Interviewer: A tryptophan sits among phenylalanines and a leucine at this site, with charged residues nearby. The target is a kinase from Clostridia, possibly just one domain: MRLQTVQDALNQKNIRFEYTEEDGCGSLDFMFRGLKFHVWEYHDGVWGAETNIYEAGRSEDIEGDYEEKIAGEILSWPDMINN

The starting binder is a nanobody, numbered sequentially rather than by an antibody scheme: QVQLVESGGGLVQAGGSLRLSCAVSGRKFSPYAMGWFRQAPGKEREFVATIRWSDGNTLYADSVKGRFTISRDTAKNMVFLQMNSLKIEDTALYYCAVTHPGPISYLDAQDEYVYWGQGTQVTVSS

The two are predicted to dock like this:
């Protein structure tokens, strides 16, 4: 199972997600505060992820330490409380 | 409440420079982004520049790219707008604004900005 660092961040925030994997690349799809987010791995000579984690309306490619960057953003979000 | 106080506006000749500052005060502050909008008389308010607070990533309106630079001081909760090569069409009331804590859809959408300063006037003369 891939994107474990991101999955751990989502679990820590109690955010439900769908995980899929194809051709050795992991994909995460989830909702937060009414916005749809994706983290879609790719491997085109280098590892990266296509994600809208920083602007839900705009997708971008992140390479290098993308799991740490994406997980860090998710952990920065306000807590989701059903109160 | 959060209060935003702009400073640095004024009268300047075309081709000149100004530096705007915005200080955030009040209770603990955690916006997703902090930026600048402007409104000329008879026109709709428009996006100028914004900076993502967590990592300093910036976004500029096409009309100001290469001339304006946004920056931040996270320790002082301040944002700055360095305006160079000013043009008459840059004349406007400049507002500092902050978003809600996030996540957000678009950094340049004024609907994402929930606290606004009173504005500082920039007037560019020929």
């Amino acid at each position: 199972m891939r994107l474990q660092t991101v999955q751990d961040a989502l679990n820590q925030k109690n955010i439900r997600f769908e995980y899929t994997e194809e051709d050795g690349c992991g994909s995460l799809d989830f909702m937060f505060r009414g916005l749809k987010f994706h983290v879609w791995e790719y491997h085109d000579g280098v590892w990266g992820a296509e994600t809208n984690i920083y602007e839900a309306g705009r997708s971008e490619d992140i390479e290098g330490d993308y799991e740490e960057k994406i997980a860090g953003e998710i952990l920065s979000w306000p807590d989701m409380i059903n109160n | 409440q959060v209060q935003l106080v702009e400073s640095g506006g004024g009268l300047v000749q075309a081709g000149g420079s100004l530096r705007l500052s915005c200080a955030v005060s009040g209770r603990k502050f955690s916006p997703y982004a902090m930026g600048w909008f402007r409104q000329a008389p008879g026109k709709e308010r428009e996006f100028v520049a914004t900076i993502r607070w967590s990592d300093g990533n910036t976004l500029y309106a096409d009309s100001v790219k290469g001339r304006f630079t946004i920056s931040r001081d996270t320790a002082k909760n301040m944002v700055f707008l360095q305006m160079n090569s000013l043009k008459i069409e840059d004349t406007a009331l400049y507002y500092c604004a902050v978003t809600h804590p996030g996540p957000i859809s678009y950094l340049d959408a004024q609907d994402e900005y929930v606290y606004w300063g009173q504005g500082t006037q920039v007037t560019v003369s020929s």

How do they meet?

Designer: The binder's CDR3 lies against that tryptophan, the target's Trp77, and runs along a target loop from Glu55 to Arg58. CDR1 reaches the target's helix at Glu73, and CDR2 meets its Tyr54. All structures and binding effects here come from a computer model's assessment of the interface, not from measurement.

Interviewer: The binder's Tyr106 rests against the target's Gly57 and Arg58, hydrogen-bonding to the Gly57 backbone. How would Y106K change the interaction?

Designer: It is predicted to weaken it, so the baseline stays. No reliable pose emerges. Lysine probably gives up the ring's flat contact while bringing positive charge near the target's Arg58.

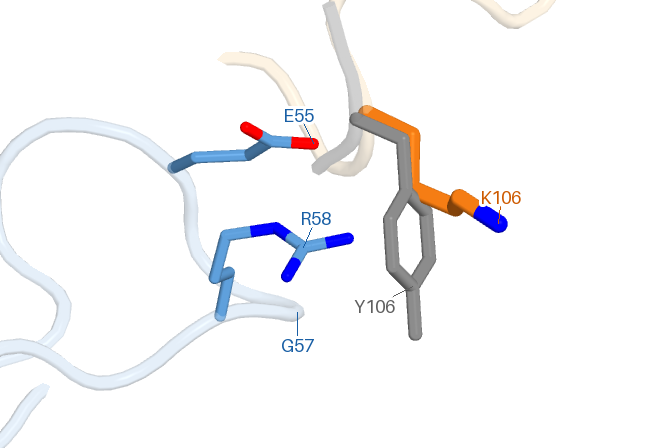
Y106K beside the target's Glu55, Gly57 and Arg58, with the old side chain gray, the new one orange and target residues blue. In every panel, a dashed line is a polar contact in that particular model; only those that persist from model to model count as bonds in the text.

Interviewer: The binder's Pro103 nestles among the target's Phe32, Leu35, Phe37 and Trp77. What would you expect from P103K?

Designer: Probably much weaker binding, and the model cannot place the binder with confidence. A charged side chain likely suits this hydrophobic patch poorly.

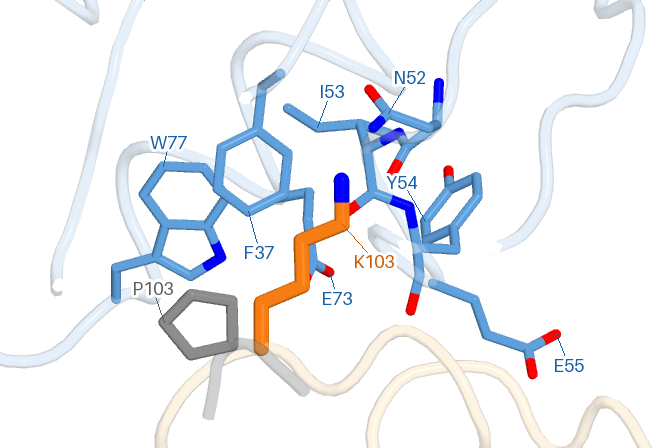
P103K laid onto the baseline pose, near the target's Phe37, Tyr54 and Trp77.

Interviewer: Explain what P103L does, putting leucine into that same cluster.

Designer: It greatly impairs predicted binding, again without a settled pose. Being hydrophobic is apparently not enough. Proline's compact ring and its restraint on the backbone may both matter.

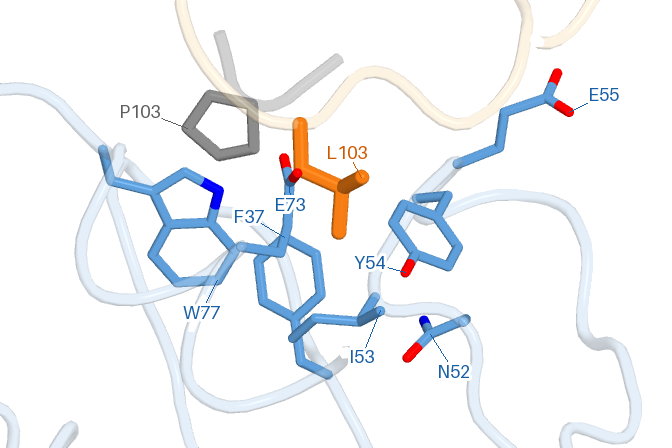
P103L overlaid on the baseline pose, with the target's Phe37, Tyr54 and Trp77.

Interviewer: In CDR2, the binder's Ser54 only grazes the target's Glu73. Is S54R a stronger binder, a weaker one, or no change?

Designer: Stronger, by prediction, and it becomes the baseline. Arginine forms a salt bridge with the target's Glu73 and lies against its Ser76, hydrogen-bonding there too. It seems to span a gap to the helix that serine cannot.

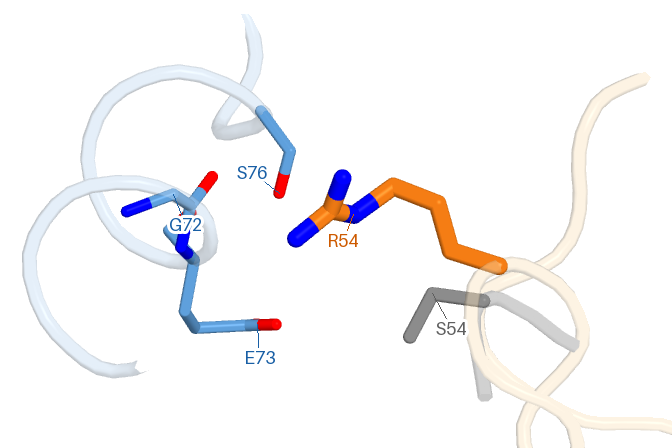
S54R beside the target's Gly72, Glu73 and Ser76.

Interviewer: Back to the binder's Pro103, among the target's aromatic rings. Estimate whether P103S improves, impairs or maintains binding.

Designer: It likely impairs it severely, and no dependable pose results. Serine is small, so excess bulk cannot be the whole story. It offers neither proline's rigidity nor its nonpolar surface.

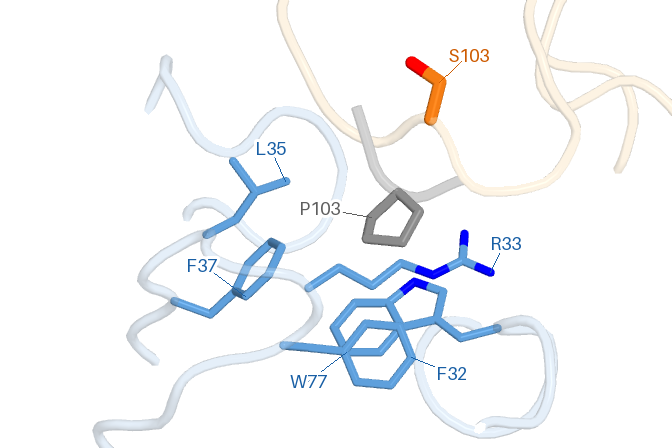
P103S placed on the baseline pose, among the target's Phe32, Leu35, Phe37 and Trp77.

Interviewer: The next step is Y32K+R52E+R54S+P103G. The binder's Tyr32 touches the target's Glu73 and hydrogen-bonds to it and to the Tyr54 backbone. Arg52 leans on the target's Tyr54, Arg54 holds its Glu73 and Ser76, and Pro103 sits in the cluster. How would the interaction change?

Designer: It would be far weaker in the model, with no trustworthy pose. Losing the proline is a plausible cause, but these simultaneous mutations cannot be judged individually.

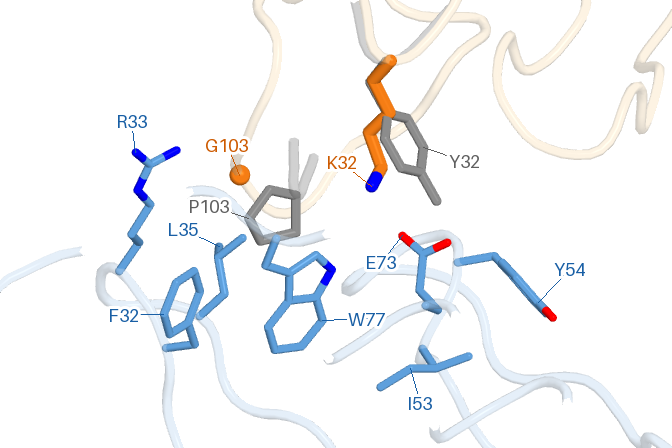
P103G and Y32K laid onto the baseline pose, near the target's Phe32, Tyr54, Glu73 and Trp77.

Interviewer: The binder's Ser105 makes backbone-to-backbone hydrogen bonds with the target's Ala56 and Gly57. What do you expect of S105K?

Designer: It probably strengthens binding, and it is carried forward. The backbone bond to the target's Gly57 remains, and lysine now lies against its Leu35 and Ala56. The gain may come from the hydrocarbon stem, since no salt bridge appears.

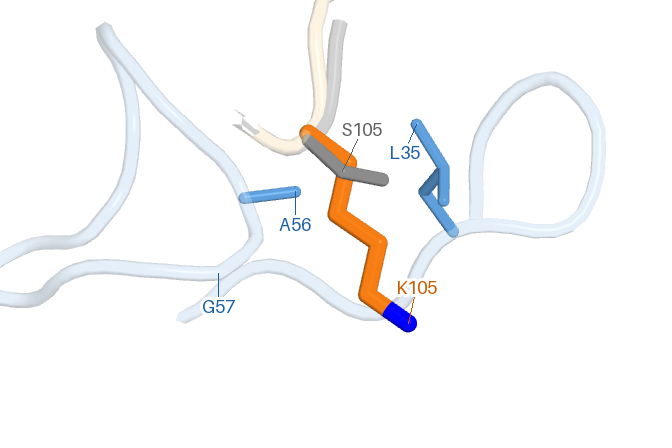
S105K with the target's Leu35, Ala56 and Gly57.

Interviewer: In this baseline, the binder's Arg54 simply rests against the target's Ser76. What does R54K do?

Designer: It impairs predicted binding, so arginine stays. Lysine hydrogen-bonds to the target's Ser76 but loses the close packing. The charge is unchanged, which suggests that arginine's broad, flat end matters.

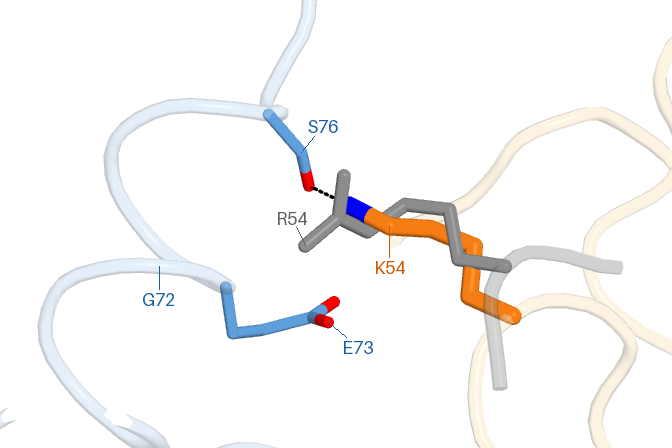
R54K near the target's Gly72, Glu73 and Ser76.

Interviewer: The binder's Gly102 hydrogen-bonds through its backbone to the target's Arg33. Where does G102D fall: stronger, weaker or unchanged?

Designer: Much weaker, as modelled, with no convincing pose. Aspartate might seem a partner for that arginine, but it also puts a charge beside the target's Trp77 and Pro78, where shedding water could be costly.

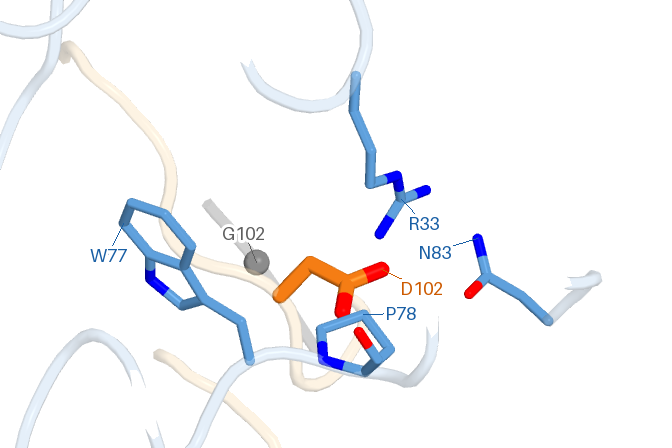
G102D superimposed on the baseline pose, near the target's Arg33, Trp77 and Pro78.

Interviewer: The binder's Arg52 lies against the target's Tyr54. What is your estimate for R52I?

Designer: It likely impairs binding heavily, and the pose becomes uncertain. Short, branched isoleucine probably cannot match arginine's reach along the ring, and it removes a positive charge near the target's acidic residues.

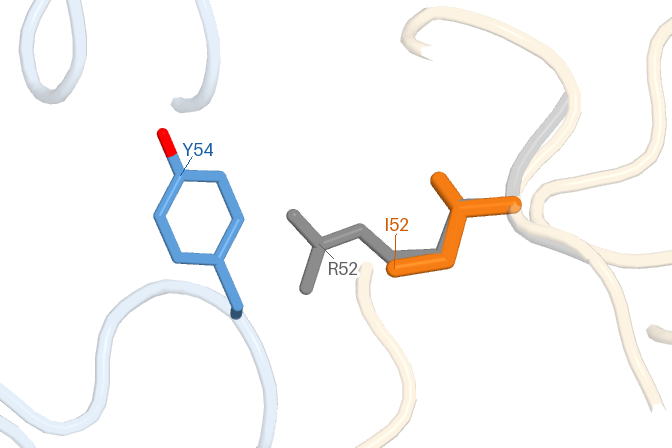
R52I laid onto the baseline pose beside the target's Tyr54.

Interviewer: The binder's Tyr32 still bonds to the target's Glu73 and Tyr54 backbone. How would Y32K alone change the interaction?

Designer: It is predicted to strengthen it, giving a new baseline. Lysine lies against the target's Glu73, forms a salt bridge with it and hydrogen-bonds to Ser76. Elsewhere, the binder's Arg52 gains a salt bridge to the target's Glu60, and Pro103 meets the target's Arg33. The binder's Arg54 leaves the target's Ser76, and Gly102 loses its bond to Arg33. Charge pairing plausibly drives the gain, which the earlier combination concealed.

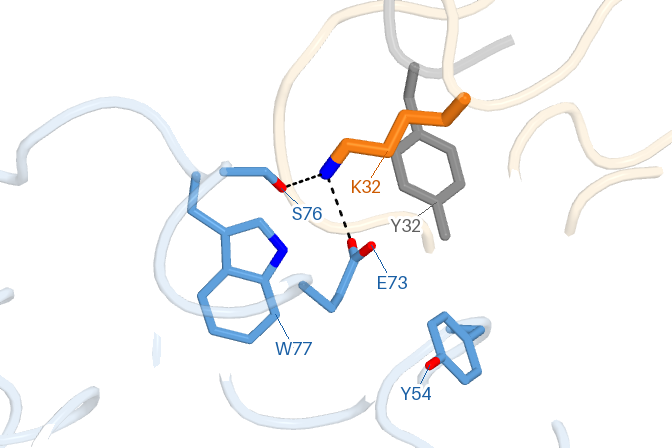
Y32K with the target's Tyr54, Glu73, Ser76 and Trp77.

Interviewer: Now S30Q+L59Q+G102W+L107A. The binder's Ser30 has no lasting contact, Leu59 brushes the target's Arg58, and Gly102 skims its Trp77 and Pro78. Leu107 touches the target's Glu55 and bonds to it through the backbone. What would you expect?

Designer: Probably stronger binding, and the whole set joins the baseline. The binder's Trp102 covers the target's Phe32, Arg33 and Pro78, while Gln59 hydrogen-bonds to its Glu55 and Arg58. Ala107 keeps leucine's contacts, and Gln30 still has no steady partner. The binder's Arg52 adds a salt bridge to the target's Glu55, and Arg54 settles against its Glu73, though Lys32 and Pro103 lose some packing. The added aromatic surface and polar bonds could both help, but no mutation can take sole credit.

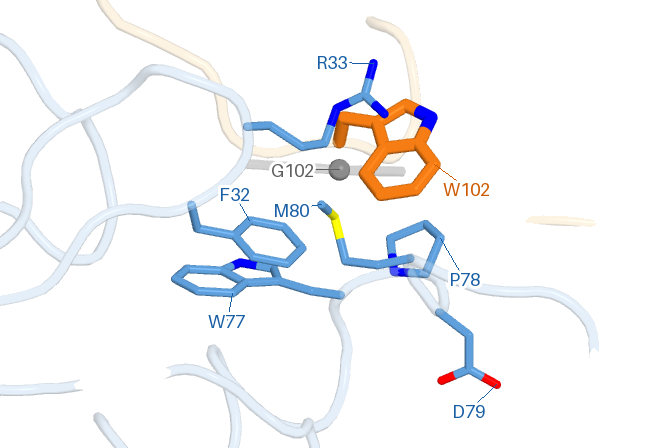
G102W near the target's Phe32, Arg33, Trp77 and Pro78.

Interviewer: The binder's Arg52 now touches the target's Tyr54 and forms salt bridges with its Glu55 and Glu60. Explain the effect of R52E.

Designer: It sharply impairs computed binding, so arginine remains. The salt bridges vanish, and the new glutamate sits close to the target's Glu55, where repulsion is likely. Together with the isoleucine result, this suggests a need for a long, positive side chain.

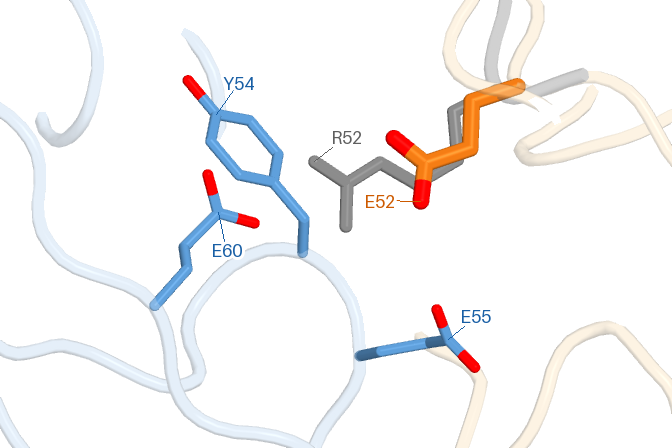
R52E beside the target's Tyr54, Glu55 and Glu60.

Interviewer: Consider R54K+P103F+Y106R+D108N. The binder's Arg54 pairs with the target's Glu73 and bonds to its Gly72 backbone. Pro103 meets the target's Phe32, Phe37 and Trp77, Tyr106 its Gly57, and Asp108 forms a salt bridge with its Arg58. Stronger, weaker or no change?

Designer: A far weaker predicted binder, with no credible pose. The set removes the proline, repeats an unfavorable lysine and cancels the charge that pairs with the target's Arg58. Their shares cannot be separated.

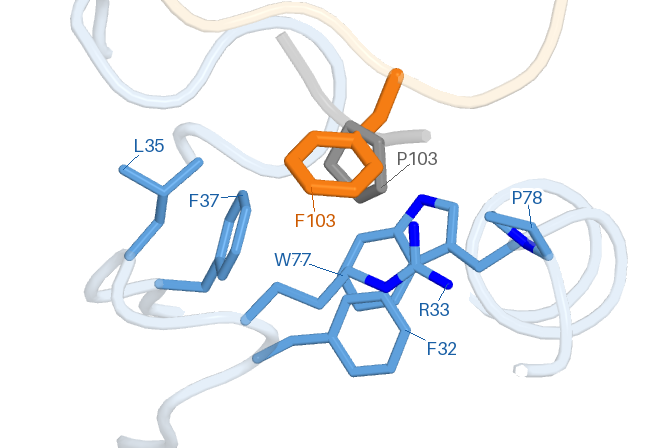
P103F overlaid on the baseline pose, among the target's Phe32, Leu35, Phe37 and Trp77.

Interviewer: The binder's Arg54 keeps those contacts with the target's Gly72 and Glu73. Does R54F improve, impair or maintain binding?

Designer: It likely maintains it at about the same level, and the baseline keeps arginine. Phenylalanine rests against the target's Ser76, and the binder's Lys32 regains packing with Glu73, while Gln59 loses its bond to the target's Arg58. A broad, flat group against the helix may matter more here than charge.

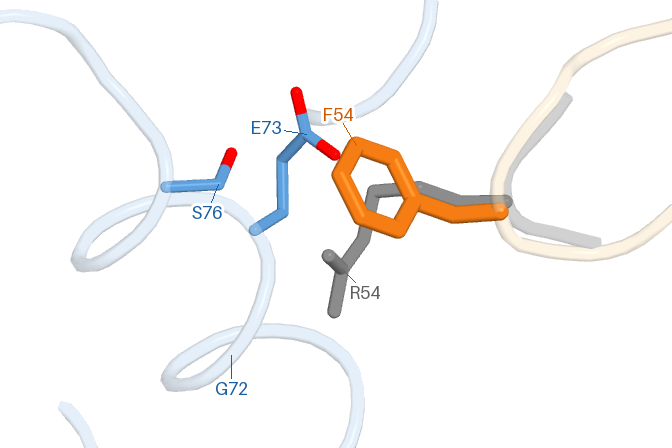
R54F beside the target's Gly72, Glu73 and Ser76.

Interviewer: The binder's Asp55 sits near a like charge, the target's Glu60. How would D55Y change the interaction?

Designer: It would weaken it greatly, by prediction, so aspartate stays. The pose shifts, with tyrosine against the target's Trp40 and bonded to its Glu41 backbone. The binder's Arg52 loses the target's Tyr54 and Glu60, and Lys32 loses its bond to the target's Ser76. Those losses seem to outweigh any relief from repulsion.

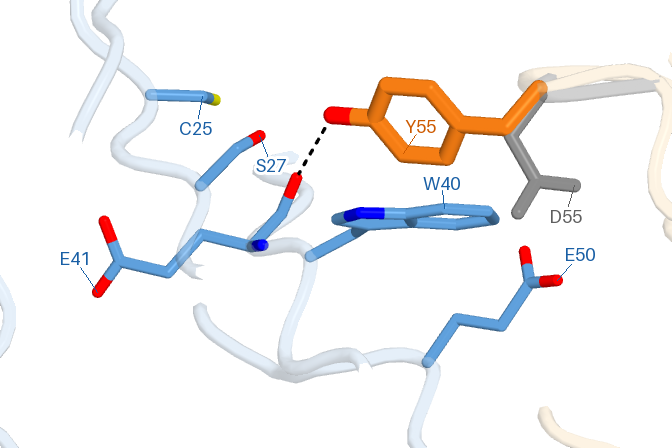
D55Y with the old binder laid onto the new pose, near the target's Trp40, Glu41 and Glu50.

Interviewer: Which design comes out best overall?

Designer: The one carrying S30Q+Y32K+S54R+L59Q+G102W+S105K+L107A. Its modelled interface is confident, and it is predicted to bind far better than the start: QVQLVESGGGLVQAGGSLRLSCAVSGRKFQPKAMGWFRQAPGKEREFVATIRWRDGNTQYADSVKGRFTISRDTAKNMVFLQMNSLKIEDTALYYCAVTHPWPIKYADAQDEYVYWGQGTQVTVSS

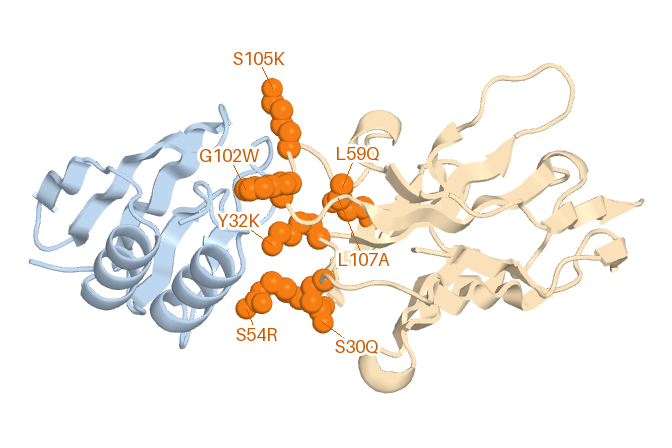
The final complex, with the target pale blue, the binder pale orange and side chains that differ from the start as orange spheres.

Interviewer: What does this target want from a binder?

Designer: The predictions favor proline at binder position 103, against the target's Phe32, Phe37 and Trp77. A neighboring tryptophan at 102 fits, though it was only tried in combination.

They also favor positive side chains facing the target's glutamates: the binder's Arg52 for Glu55 and Glu60, and Lys32 for Glu73. Binder position 54 seems to want a broad side chain, either arginine or phenylalanine. Along the target's Glu55 to Arg58 loop, the favored design keeps its CDR3 backbone bonds, with lysine at 105, tyrosine at 106 and Asp108 facing Arg58.

The predictions argue against replacing the binder's Pro103 or Arg52, and against aspartate at 102 or lysine at 54 or 106. They also disfavor tyrosine at binder position 55, where removing an apparent charge clash disturbs the modelled pose.